# Reading the interface of a minibinder against a CarD-like domain

The target is a CarD-like/TRCF RNAP-interacting domain-containing protein from Eubacteriales. The site lies mostly on its β-strands, and the binder is a helical miniprotein of 83 residues.

Target sequence: MFEKGEYIIYGSNGVCEVQDYMNAAGETDNRTYYVLAPMRSKGSTIFSPVDNQKVLMRKVMTKEEARELLQGIPEYEDMEIRDSRTQEQQYKEILQSCNSTDSLRLLKALYQRKRKREAVGRRITAVDEKYLFLARDCLLNELSIALDMDVDDVEKILADKIQIE

Starting binder: DPLMDEFNRYMGILQHVIDNEKNPKHKKQYKKVFKKFEKSLKKVDKELKKYKRLGDKGEKEFRKEYNEFGYLFGEFLRLAMAN

Binder helix 1 lies against target Asp20, Met22, Asn23 and Phe47. Helix 3 covers target Ala24 through Glu27, along with Tyr33, Phe47 and Pro49. Nothing here is measured at the bench: structures and binding effects alike are computed. Each mutant is made from, and compared with, the best design so far, called the template.

## 1. E6W/Y10T/V17S

Does E6W/Y10T/V17S give better affinity than the starting template has? No, predicted affinity is poorer. In the template, binder Glu6 and Tyr10 hydrogen-bond to target Asn23, while binder Val17 rests on target Thr45 and Phe47. The mutant cannot be placed reliably. Added bulk at position 6 or lost packing at 10 and 17 could each be responsible.

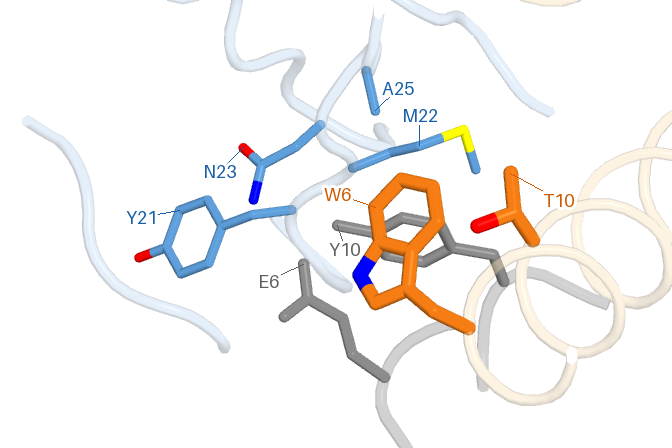
Y10T and E6W, with old side chains in gray, new ones in orange, and target Tyr21, Met22, Asn23 and Ala25 in blue. Dashes in these pictures mark polar contacts in a single prediction; only those that persist from model to model count as bonds in the text.

## 2. E6Y

Consider E6Y. Does it raise, lower or preserve binding? It lowers predicted binding. Tyrosine replaces the glutamate that hydrogen-bonds to target Asn23, and no dependable bound structure emerges. A large aromatic ring may fit poorly beside this polar part of the target.

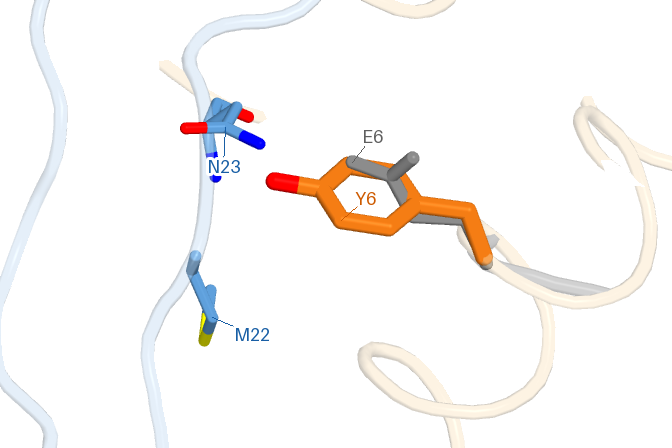
E6Y, laid onto the template's pose beside target Met22 and Asn23.

## 3. Y10F/N20I

Will the target be bound less tightly after Y10F/N20I? Yes, less tightly by prediction, and the mutant's placement is uncertain. Phenylalanine keeps a ring that could cover target Met22, but lacks the hydroxyl for bonding to the backbone of target Asn23. That is a plausible cost, although the isoleucine replacing binder Asn20, beside target Gly43, may also matter.

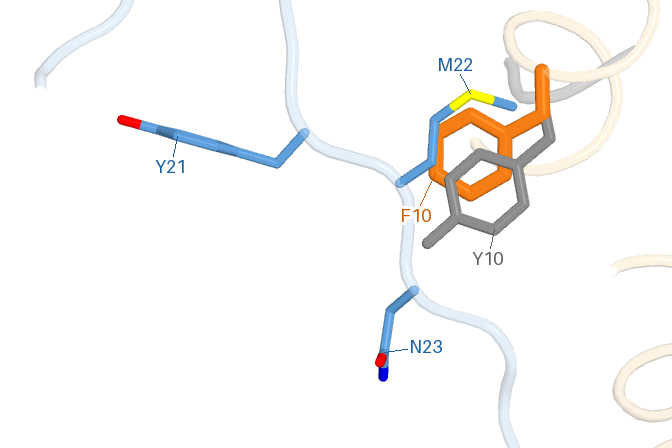
Y10F beside target Tyr21, Met22 and Asn23.

## 4. G74L

Is the G74L mutant predicted to bind more strongly? Yes, it is predicted to bind far more strongly. Binder Gly74, in helix 3, makes no lasting contact, whereas leucine reaches target Asp29 and Tyr33. A large nonpolar side chain probably fills empty space here, and leucine also favors a helix more than glycine does. This mutant becomes the template.

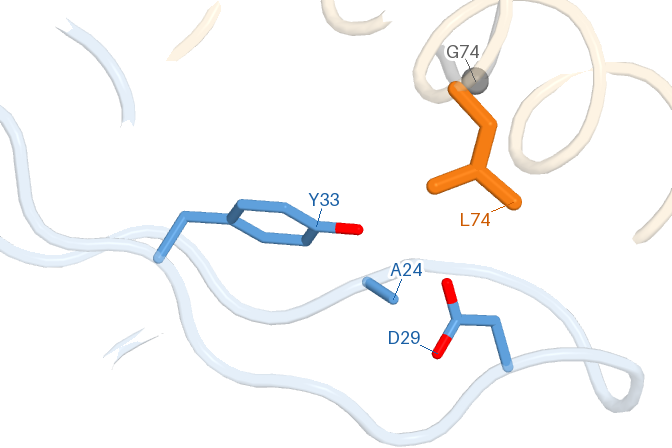
G74L with target Ala24, Asp29 and Tyr33.

## 5. F37L/D56E/F73V

Is F37L/D56E/F73V worth making? Probably, yes: a gain in binding is predicted. Binder Phe73 touches target Met22 and Ala24; the smaller valine keeps only Ala24, while binder Leu14 now meets target Met22. The helices may settle better without the ring. Binder positions 37 and 56 stay off the interface, but could contribute indirectly. All three substitutions are carried forward.

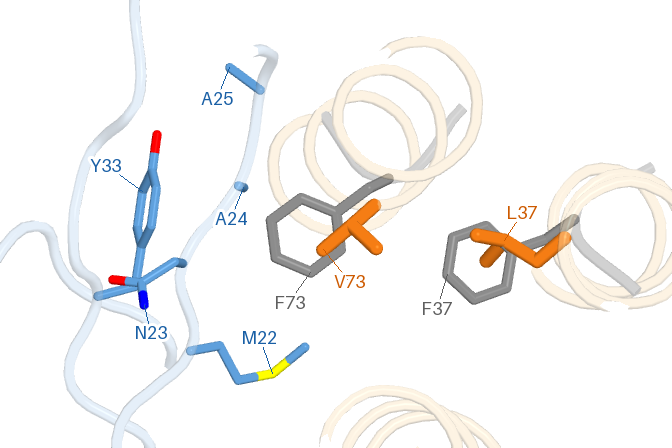
F73V and F37L, shown with target Met22 through Ala25 and Tyr33.

## 6. G70L/R78E

Does G70L/R78E give better affinity than the template has? Yes, computed affinity improves. Binder Leu70 keeps the glycine's backbone hydrogen bond to target Ala25 and adds packing against target Ala24, Ala25 and Asn30. Meanwhile binder Arg63 loses its salt bridge to target Glu27. The new packing is a tempting explanation, but the charge reversal at position 78 could matter even without steady target contact. Both substitutions join the template.

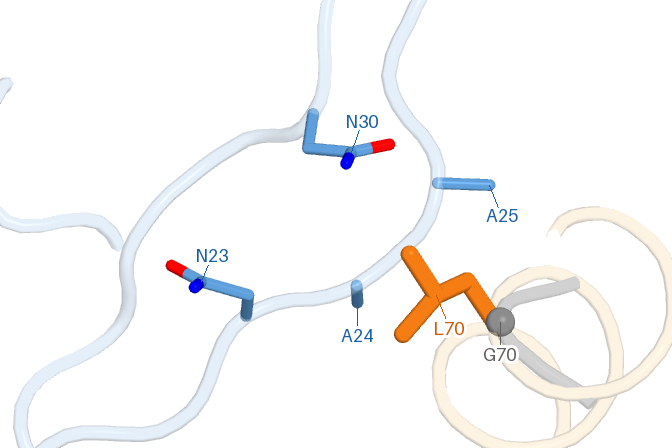
G70L with target Asn23, Ala24, Ala25 and Asn30.

## 7. L70K

Consider L70K. Does it raise, lower or preserve binding? It preserves predicted binding. Lysine still lies along target Ala24 and Ala25, keeps the backbone bond, and hydrogen-bonds to target Asn30. The salt bridge from binder Arg63 to target Glu27 also returns. This position appears undemanding about its side chain, and the template keeps leucine.

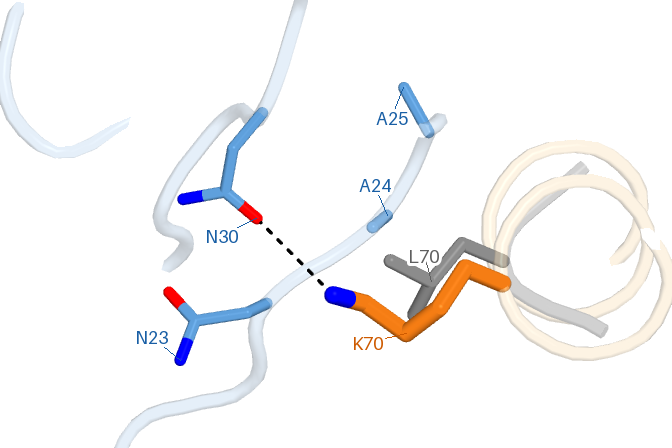
L70K with target Asn23, Ala24, Ala25 and Asn30.

## 8. L77K

Will the target be bound less tightly after L77K? Yes, predicted binding is far weaker, with no trustworthy bound arrangement. Binder Leu77 sits against the rings of target Tyr33 and Phe47, where lysine would probably bury a charge without a partner. The same exchange thus fares very differently at positions 70 and 77.

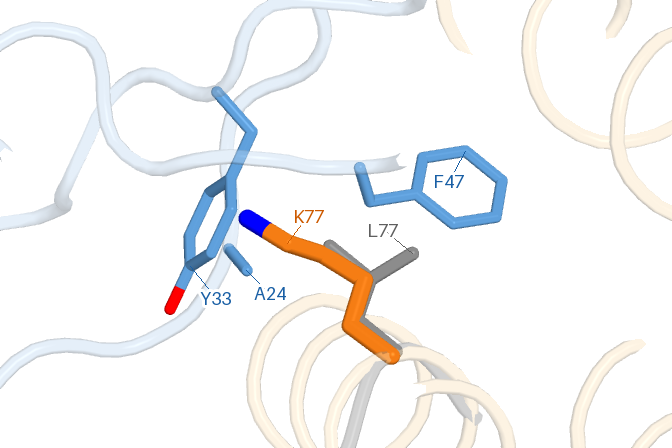
L77K, laid onto the template's pose with target Ala24, Tyr33 and Phe47.

## 9. N20H/E38R/L77I

Is the N20H/E38R/L77I mutant predicted to bind more strongly? No, the prediction is comparable. Binder His20 touches target Gly43 as asparagine does, and binder position 38 stays out of contact. Isoleucine at 77 still meets target Tyr33 and Phe47, presumably supplying similar nonpolar surface. The template stands.

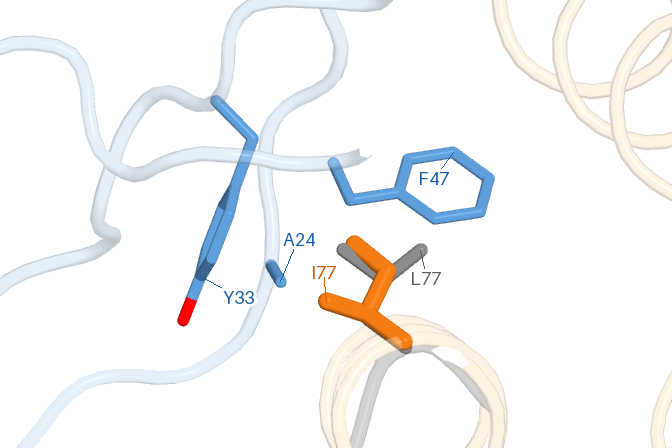
L77I with target Ala24, Tyr33 and Phe47.

## 10. L77I

Is L77I worth making alone? Not for binding, where no change is expected. Position 77 keeps its aromatic partners. Binder Met81 loses its hold on target Tyr33 and Phe47, while binder Leu14 gains contact with Phe47. Nonpolar bulk seems to matter more at 77 than exact branching.

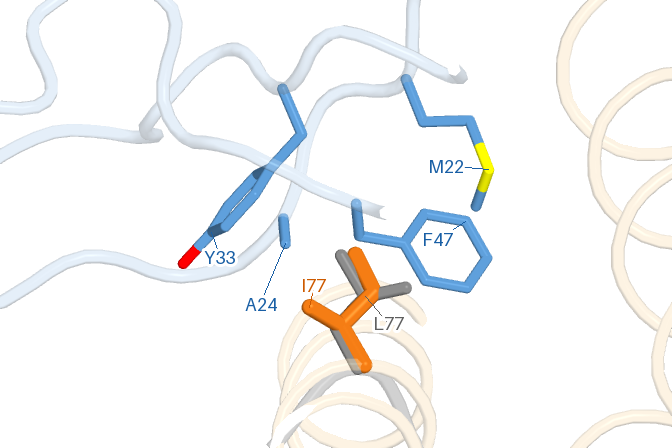
L77I with target Met22, Ala24, Tyr33 and Phe47.

## 11. E6V/M81E

Does E6V/M81E improve on the template's affinity? No, modelled affinity is about equal. By now binder Glu6 only grazes target Asn23, and valine makes no steady contact. Binder Glu81 gives up methionine's packing against target Tyr33 and Phe47. Neither contact looks essential, which suggests that the earlier cost of E6Y comes from its ring, although the templates differ.

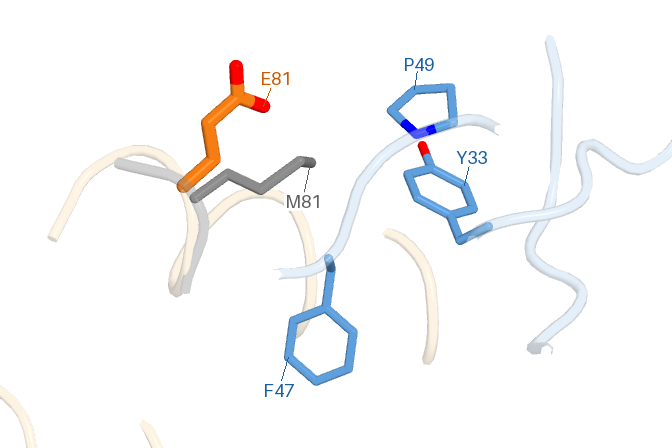
M81E with target Tyr33, Phe47 and Pro49.

## 12. L74F

Consider L74F. Does binding rise, fall or hold? It is predicted to hold. In the current template, binder Leu74 rests on target Ala25, and phenylalanine does the same. Either large nonpolar side chain apparently fills the space that glycine leaves open. Leucine stays.

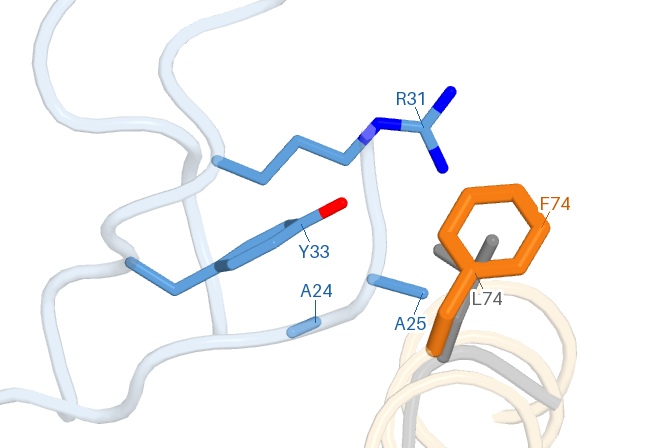
L74F with target Ala24, Ala25, Arg31 and Tyr33.

## 13. L70G/V73T

Will the target be bound less tightly after L70G/V73T? No, about equally tightly by prediction. Glycine loses leucine's packing but retains the backbone bond to target Ala25, and threonine, similar in shape to valine, still touches target Ala24. Restored contacts with target Glu27 may compensate. This is further reason not to credit Leu70 alone for the gain from G70L/R78E.

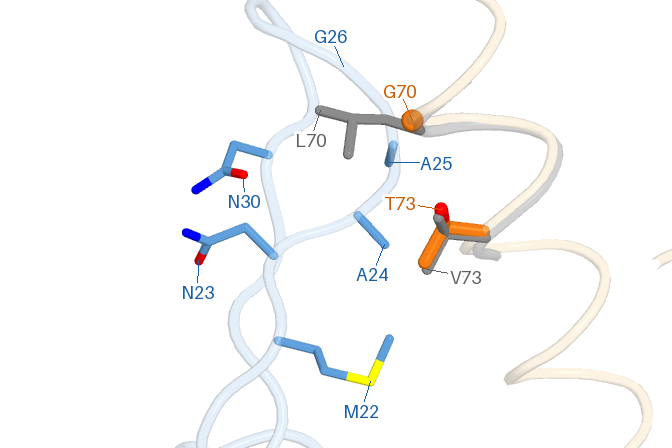
L70G and V73T with target Met22 through Gly26 and Asn30.

## 14. D45E/L77I

Is D45E/L77I predicted to strengthen binding? No, expected binding is much the same. Binder position 45, in helix 2, keeps its negative charge and stays off the interface. Isoleucine again takes over leucine's contacts with target Tyr33 and Phe47, and the template is unchanged.

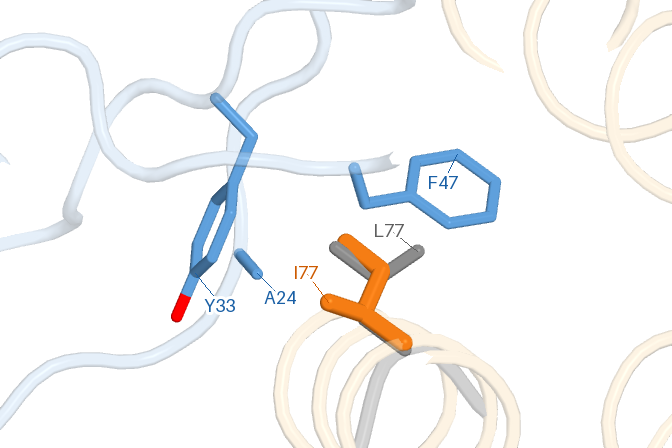
L77I beside target Ala24, Tyr33 and Phe47.

## 15. R9A/L14W/L77A

Is R9A/L14W/L77A worth making? Probably not: binding is predicted to fall steeply, and the mutant finds no convincing placement. Alanine at 9 cannot make arginine's salt bridge to target Asp20 or its bond to the backbone of target Tyr21. Tryptophan at 14 may crowd target Met22, and alanine at 77 probably leaves a gap over target Tyr33 and Phe47. These effects cannot be separated here.

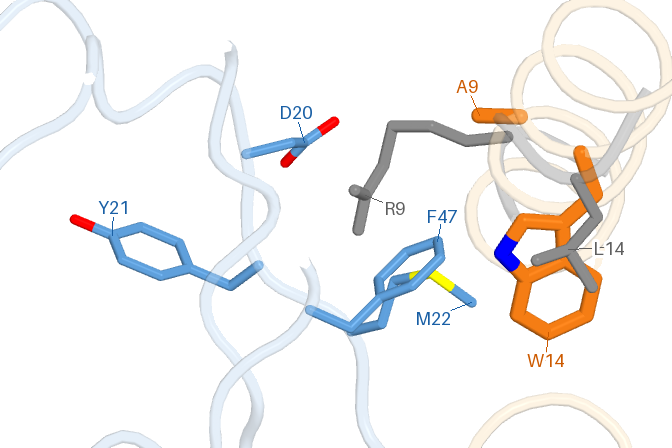
R9A and L14W, laid onto the template's pose with target Asp20, Tyr21, Met22 and Phe47.

## 16. L14E

Does L14E give better affinity than the template has? No, predicted affinity is about equal. Glutamate touches target Met22 as leucine does, perhaps through its methylene groups while the charge stays near water. Binder Glu6 also regains its hydrogen bond to target Asn23. The template keeps leucine.

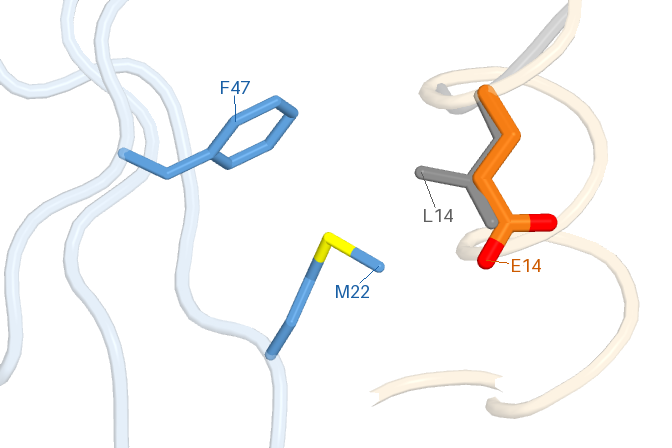
L14E with target Met22 and Phe47.

## What does this target want from a binder?

The best design is mutant 6, which carries F37L/D56E/G70L/F73V/G74L/R78E and is predicted to bind far better than the start.

Final binder: DPLMDEFNRYMGILQHVIDNEKNPKHKKQYKKVFKKLEKSLKKVDKELKKYKRLGEKGEKEFRKEYNEFLYLVLEFLELAMAN

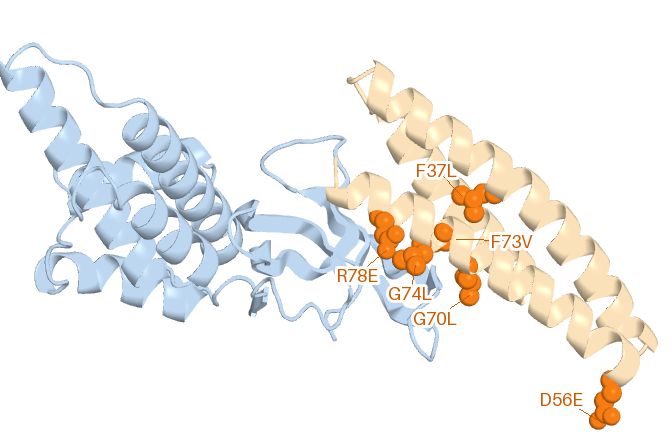
The final complex, with the target pale blue, the binder pale orange, and side chains that differ from the start as orange spheres.

The predictions favor substantial nonpolar side chains on binder helix 3: leucine or phenylalanine at 74, beside target Ala25, and leucine or isoleucine at 77, against target Tyr33 and Phe47. A compact valine or threonine suits position 73. Position 70 bonds to target Ala25 through its backbone and accepts varied side chains.

On helix 1, the favored designs keep Arg9 paired with target Asp20, Tyr10 bonded to the backbone of target Asn23, and nonpolar Ile13 and Val17 over target Phe47. None of these binder residues is changed alone, so their individual importance remains an inference. Binder positions 14 and 81 appear to tolerate glutamate.

The predictions argue against glycine at 74, lysine at 77 and a bulky aromatic at 6. Less certainly, they also disfavor trimming 9 or 77 to alanine, or removing the hydroxyl of binder Tyr10.